# Side-chain recognition in a nanobody against a bacterial multi-ubiquitin domain-containing protein

The target is a bacterial multi-ubiquitin domain-containing protein.

Target sequence: MAVEKDIEVEVWVNDKPVVLRGVRQTGASIKQAAITEGVRIDEDFVLSIELGGGRTKLVGDDDEVVVRAGERFLAIENDDNS

Starting nanobody, numbered sequentially along the chain: QVQLQESGGGLVQPGGSLRLSCTASESKGRIAVMGWYRQISGKERELVARILLGINTLDYSDSVKGRFTITRDNTKNTVYLQMNSLKRGDTAVYYCNALIIRKKKLEDIWGQGTQVTVSS

The predicted pose of the binder on its target:
């Protein structure tokens, strides 16, 4: 019952593998894990999750996500206002 | 206001090659991703190939790896899809897609689609 926090989940960020600890993540925690694994992004990048068929959904820094193995995320450099 | 202009589709025999091109018009946001999706009749639209901004990652579906190559002309907002060793299962409408970041929002822009038919 309490093993959920011990689960490692491998996802993809910008087509690179990233191992997350636990299934409950935020946009910020996914980006931080990707940075730690050497993906060339930073905390200001805009994160989205891919939903299939070319559909995507924004994942804000504080938005909670229940991740599944193999899910694919795009982290895109923010180019609008400051 | 962004428009995508596609070209290069057509009829080809199995084993043949085609090259698709797609040019994005001016945009007020940043073009973050460009690439190609396809819709095989009776199926949902699926990724074929795309180029992601930032770390310049190329992403191919497993079904086309080794046969298709996506390239980008950075000076012209244009992407090309070189399709080699075409199979009957590659028959589909191919759509150019661009993902644009503008004011904290993502805009998905789609081309009109171009038919690729692989038949003997």
């Amino acid at each position: 019952m309490a093993v959920e926090k011990d689960i490692e989940v491998e996802v993809w960020v910008n087509d690179k593998p990233v191992v997350l600890r636990g299934v409950r993540q935020t946009g910020a925690s996914i980006k931080q894990a990707a940075i730690t694994e050497g993906v060339r992004i930073d905390e200001d990048f805009v994160l989205s999750i891919e939903l299939g068929g070319g559909r995507t959904k924004l994942v804000g820094d504080d938005d909670e996500v229940v991740v599944r193995a193999g899910e694919r995320f795009l982290a895109i450099e923010n180019d609008d206002n400051s | 206001q962004v428009q995508l202009q596609e070209s290069g589709g057509g009829l080809v025999q199995p084993g043949g090659s085609l090259r698709l091109s797609c040019t994005a018009s001016e945009s007020k946001g940043r073009i973050a991703v460009m690439g190609w999706y396809r819709q095989i009749s009776g199926k949902e639209r699926e990724l074929v190939a795309r180029i992601l901004l930032g770390i310049n990652t190329l992403d191919y579906s497993d079904s086309v790896k080794g046969r298709f190559t996506i390239t980008r002309d950075n000076t012209k907002n244009t992407v090309y899809l070189q399709m080699n060793s075409l199979k009957r299962g590659d028959t589909a409408v191919y759509y150019c897609n661009a993902l644009i970041i503008r004011k904290k929002k993502l805009e998905d822009i789609w081309g009109q689609g171009t038919q690729v038919t692989v038949s003997s």

All structures and changes in binding are computed predictions, unconfirmed by measurement.

## 1. R30H and D59V

Binder R30, in CDR1, rests against target D79, while D59, in CDR2, forms a salt bridge with target R72 near target D15. When it comes to R30H and D59V, predicted binding stays about where it was. H30 keeps the D79 contact, and V59 lies against D15. Relief of repulsion between the aspartates may offset the lost bridge. The starting design remains the running best.

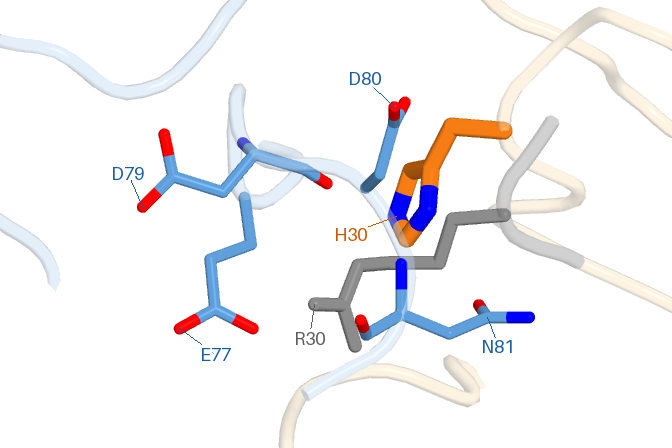
R30H beside target E77, D79, D80 and N81, with the old side chain gray, the new one orange and target residues blue. Only one of the repeated predictions is pictured each time, with dashes for its possible hydrogen bonds; only those that persist from model to model count as bonds in the text.

## 2. R50I and K104R

Binder R50, in CDR2, bridges to target E50 and touches L74 near R72; K104, in CDR3, grazes target L58 and D80. With R50I and K104R, predicted binding comes out weaker than for the running best. No reliable pose emerges, so blaming the missing salt bridge is only an inference. Neither replacement is kept.

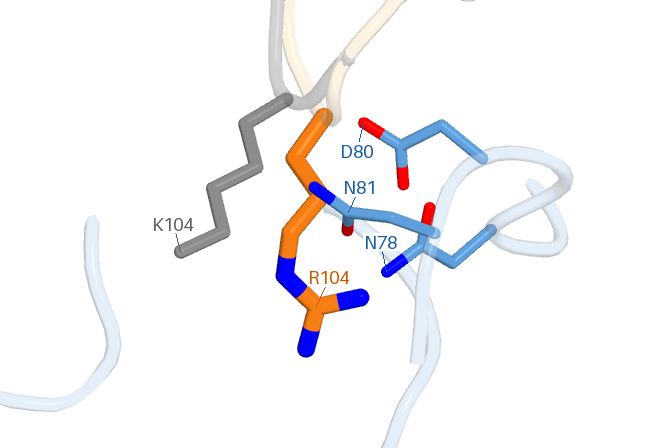
K104R, laid onto the earlier design's pose, with target N78, D80 and N81.

## 3. R50G and L106I

This variant removes the binder's partner for target E50 and alters CDR3's L106, which touches target L58. It is predicted to underperform the running best and is dropped. Its pose is uncertain, but loss of charge at binder position 50 is again a plausible cause.

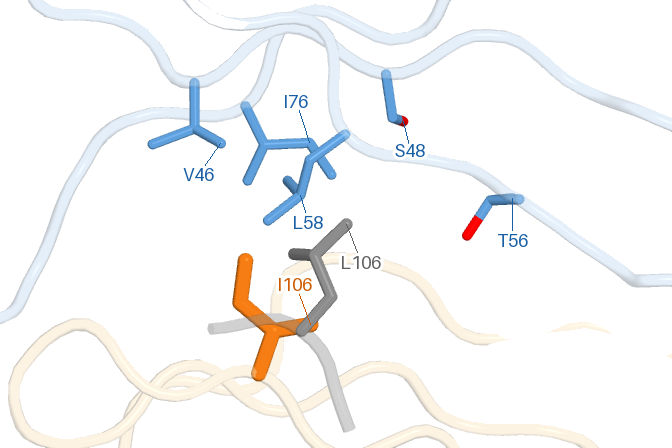
L106I, laid onto the earlier design's pose, with target V46, S48 and L58.

## 4. R50K and I101L

Binder R50 pairs with target E50, and I101, in CDR3, lies against target V46 and I76. The model says R50K and I101L leave the interface about as strong. Lysine preserves the bridge and leucine both hydrophobic contacts, which probably explains the tolerance. The running best stands.

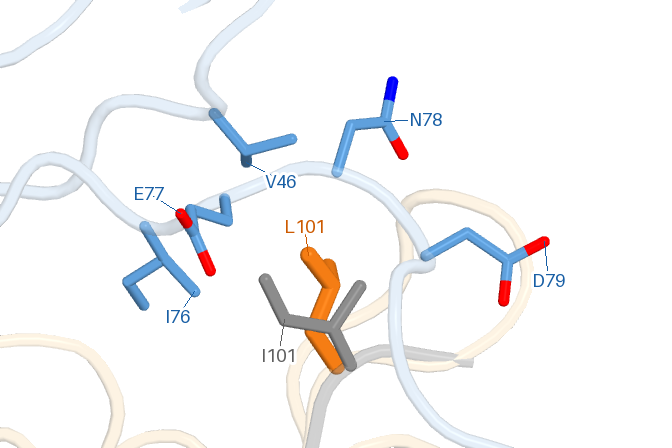
I101L with target V46, I76 and N78.

## 5. L58M and R102H

Binder L58, in CDR2, only brushes target D15, and R102, in CDR3, has no lasting partner. L58M and R102H make predicted binding essentially no different. The variant cannot be placed reliably, so its contacts offer no explanation. Neither replacement is carried forward.

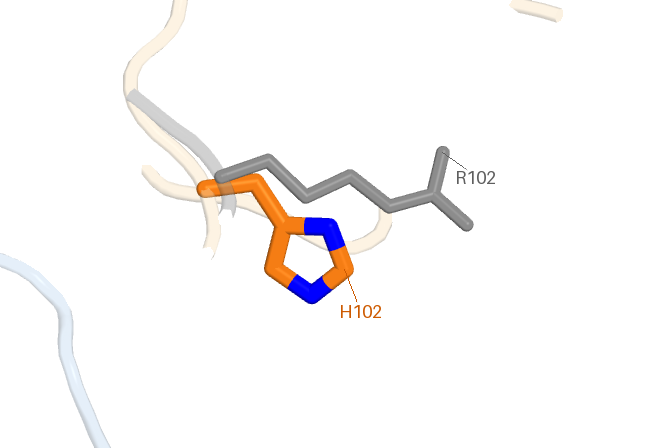
R102H, with no target residue close enough to be drawn.

## 6. R102H and K103R

Beside the binder's unengaged R102, K103 makes only glancing contact with target D80. Once R102H and K103R are introduced, the nanobody is predicted to bind far more tightly, and it becomes the running best.

R103 forms a backbone-to-backbone hydrogen bond with target D79, H102 skims the same loop, and binder I101 reaches target N78. Because the new bond uses the main chain, the pair may work by settling CDR3 against this loop. R102H brought no gain alongside L58M, which hints at K103R without isolating it.

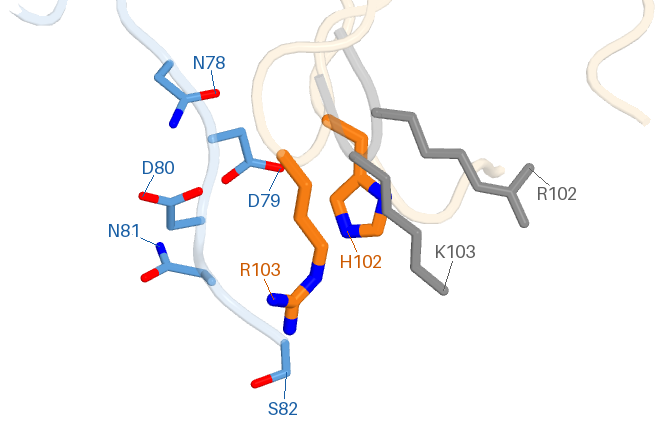
K103R and R102H with the target stretch from N78 to S82.

## 7. R30M, T57H and L58W

Binder R30 now hydrogen-bonds to the backbone of target E77, while T57 and L58, in CDR2, graze target D15. As for R30M, T57H and L58W, predicted binding gets worse, and all are discarded. H57 gains a hydrogen bond to D15, but M30 loses the one to E77 and W58 finds no partner. Binder L99 and L106 also leave target I76 and L58. These losses plausibly outweigh the gains.

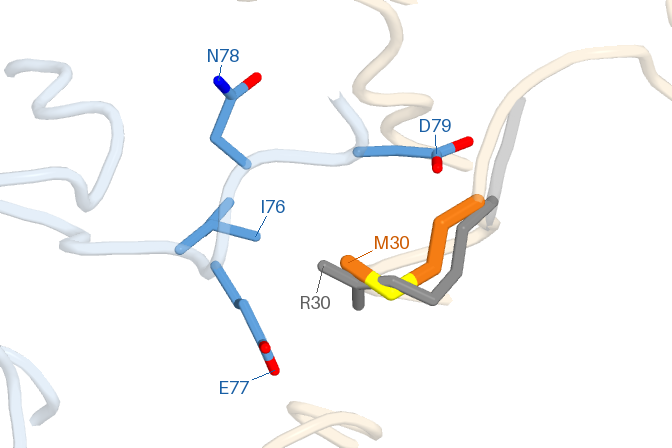
R30M with target I76, E77, N78 and D79.

## 8. G54S and I101V

Binder G54, in CDR2, has no stable contact; I101 touches target V46, I76 and N78. With G54S and I101V, predicted binding comes out stronger than for the running best, and both are kept.

V101 retains V46 and I76, and S54 brushes target L74 and I76. Binder R30 gains a salt bridge with target E77, and R103 a backbone hydrogen bond to target N78. The smaller valine may let the loops seat better, though serine could contribute.

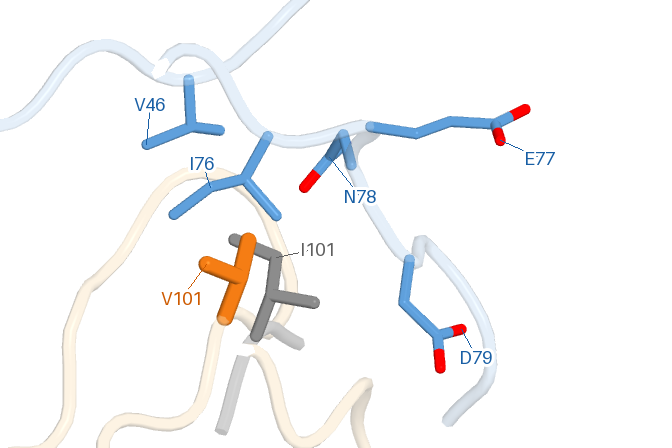
I101V with target V46, I76, E77 and N78.

## 9. R50K, K104R and L106F

Binder R50 bridges to target E50, K104 hydrogen-bonds with target D44 and N78, and L106 sits among target V46, S48, K57 and L58. Assessed computationally, the variant underperforms the running best and is set aside. K50 keeps its bridge, R104 adds one to D44 while nearing target K31, and F106 exchanges target K57 for L47. The ring may fit poorly, or lysine may be an imperfect substitute; the contacts do not decide.

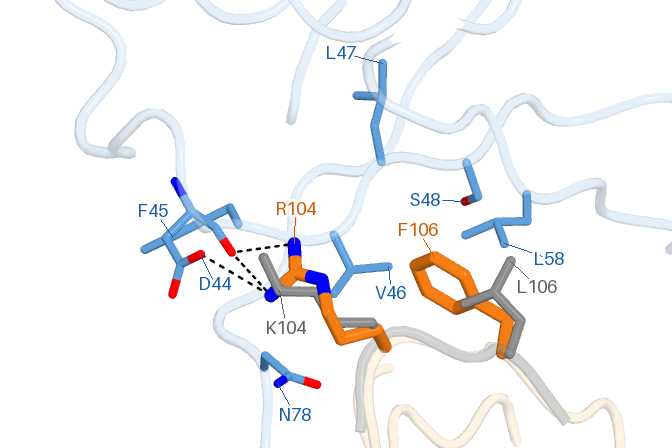
L106F and K104R with target D44, V46, L47, S48, L58 and N78.

## 10. G29N and L106P

Binder G29, in CDR1, skims target D79, and L106 covers the target strands around S48 and L58. The model says G29N and L106P greatly weaken the interface, so neither is kept. N29 remains peripheral, while P106 loses target S48 and K57, and binder R30 loses its hydrogen bond to the target E77 backbone. Proline's short, rigid ring may be responsible, as may the loss of glycine's flexibility.

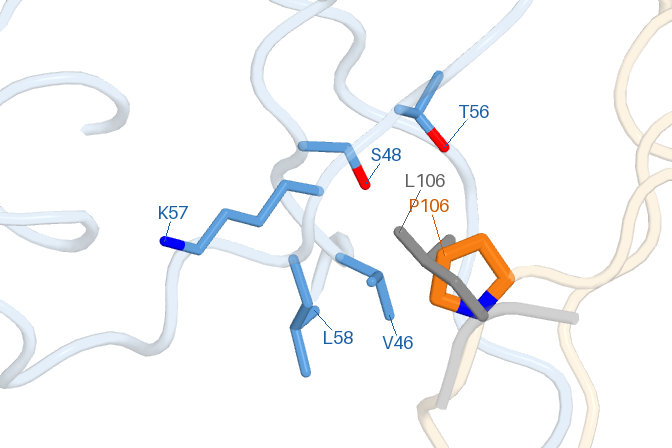
L106P with target V46, S48, K57 and L58.

## 11. R50K and D59Y

Binder R50 and D59 form salt bridges with target E50 and R72, respectively. R50K and D59Y make predicted binding weaker, and the running best stands. K50 holds E50, while Y59 hydrogen-bonds to the backbone of target D15 and touches L74. These contacts may not repay the lost bridges from binder D59 to R72 and from binder R30 to target E77.

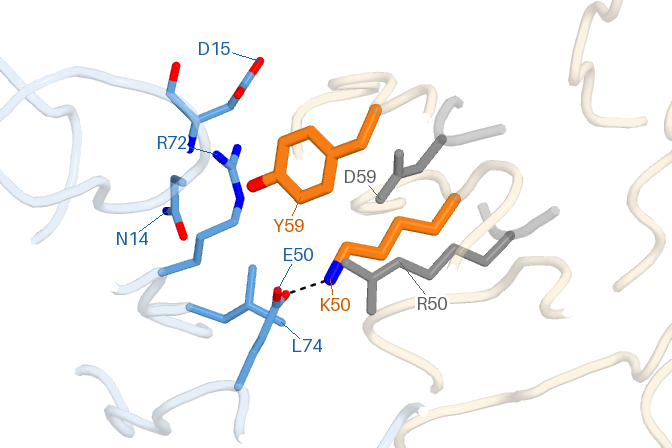
D59Y and R50K with target D15, E50, R72 and L74.

## 12. R30K and L99M

Binder R30 holds target E77 by both side chain and backbone; L99, in CDR3, lightly meets target S48, T56 and I76. Once R30K and L99M are introduced, the nanobody becomes a weaker binder in the model, and both are dropped. M99 settles against T56 and I76, while K30 keeps the salt bridge but loses hydrogen bonds to target E77 and D79. Arginine's branched head may serve several roles that lysine cannot combine.

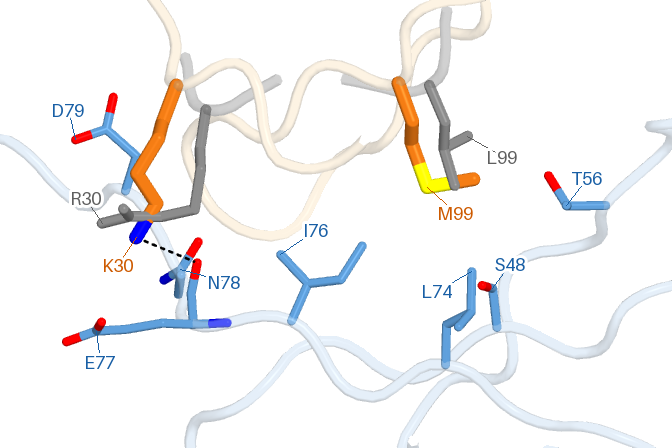
R30K and L99M with target T56, I76, E77 and D79.

## 13. L52I, K104R and D108N

Binder L52, in CDR2, grazes target D15 and R72. In CDR3, K104 hydrogen-bonds with target D44 and N78, and D108 brushes target G54, R55 and T56. When it comes to these replacements, predicted binding gets better, and all three join the running best.

I52 meets target L74, R104 preserves the lysine's hydrogen bonds and touches target V46, and N108 bonds to the backbone of target G54. An amide can donate a hydrogen bond where a carboxylate cannot, which may help, but no single replacement can be credited.

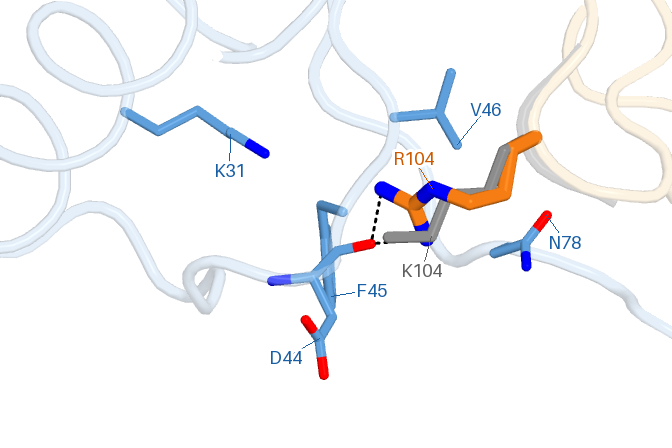
K104R with target K31, D44, V46 and N78.

## 14. K28S, I55K and V101K

Binder K28, in CDR1, touches target S82; I55, in CDR2, covers target N14 and D15; and V101 rests on target V46 and I76. With K28S, I55K and V101K, predicted binding comes out far weaker than for the running best, and none is kept.

The pose shifts: S28 disengages, K55 moves to target R40, and K101 leaves V46 and pairs with target D80. Binder R103 loses its backbone bond to target D79. Placing charges at two nonpolar binder positions probably disrupts the fit.

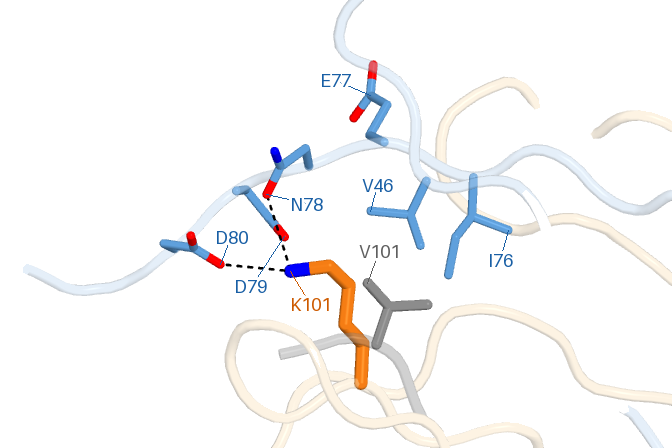
V101K with target V46, I76, D79 and D80.

## 15. G29Y and L106F

Binder G29 lies at the edge of target D79, and L106 contacts target S48, K57 and L58. Assessed in the model, the variant falls far short of the running best and is discarded. Y29 merely skims the target's terminal loop, while F106 touches target V46 and S48 but loses K57 and L58. Either ring may be too bulky for its site.

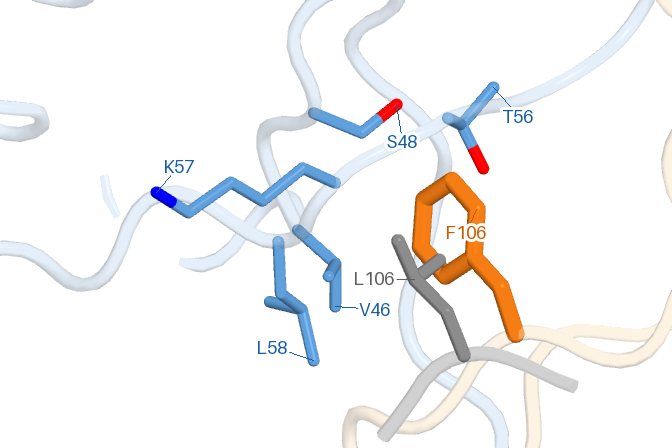
L106F with target V46, S48, K57 and L58.

## 16. I52K

Binder I52 lies against target L74. The model says I52K strengthens the interface, and the replacement is kept. K52 forms a salt bridge with target D15, binder T57 gains a hydrogen bond to that aspartate, and binder I55 takes over L74. These gains apparently outweigh the lysine's closeness to target R72 and the loss of that arginine's bridge to binder D59.

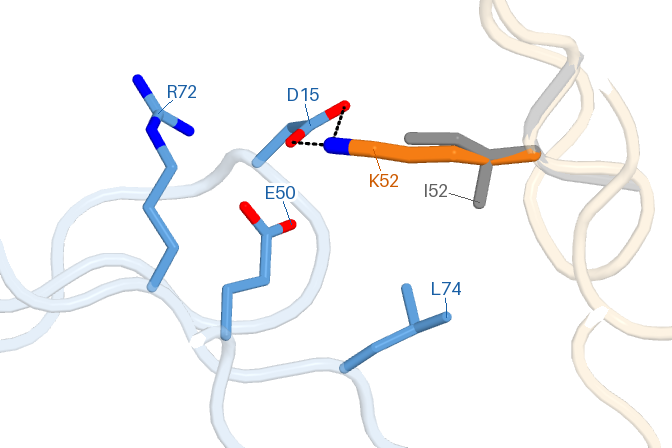
I52K with target D15, E50, R72 and L74.

## What the predictions favor

Variant 16 is the overall best, with a confidently modelled interface and far stronger predicted binding than the start. It carries L52K, G54S, I101V, R102H, K103R, K104R and D108N.

Final sequence: QVQLQESGGGLVQPGGSLRLSCTASESKGRIAVMGWYRQISGKERELVARIKLSINTLDYSDSVKGRFTITRDNTKNTVYLQMNSLKRGDTAVYYCNALIVHRRKLENIWGQGTQVTVSS

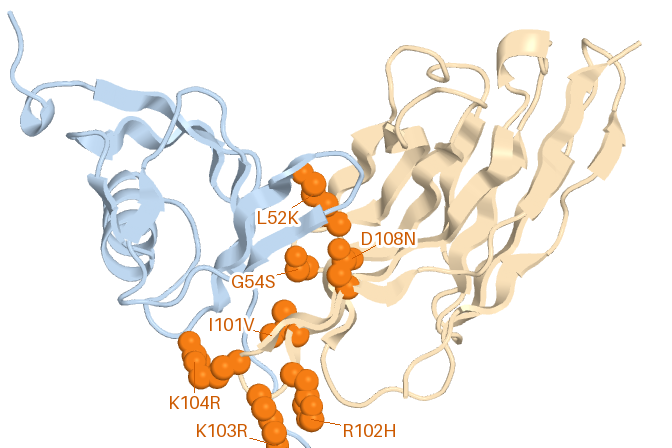
The final complex, with the target pale blue, the binder pale orange and side chains that differ from the start as orange spheres.

The predictions favor aliphatic side chains on the target's strands: binder V101 against V46 and I76, and L106 against S48 and L58. Around these they favor hydrogen bonds to target loops, from binder R30 to E77, H102 to N81, R103 to D79, R104 to D44 and N78, and N108 to G54. In CDR2 they favor positive charges at positions 50 and 52, facing target E50 and D15.

They disfavor variants that remove the charge at binder position 50, put lysines at 55 and 101, or combine a larger residue at 29 with proline or phenylalanine at 106. Only I52K is tested alone, so the other preferences are inferred from combined replacements.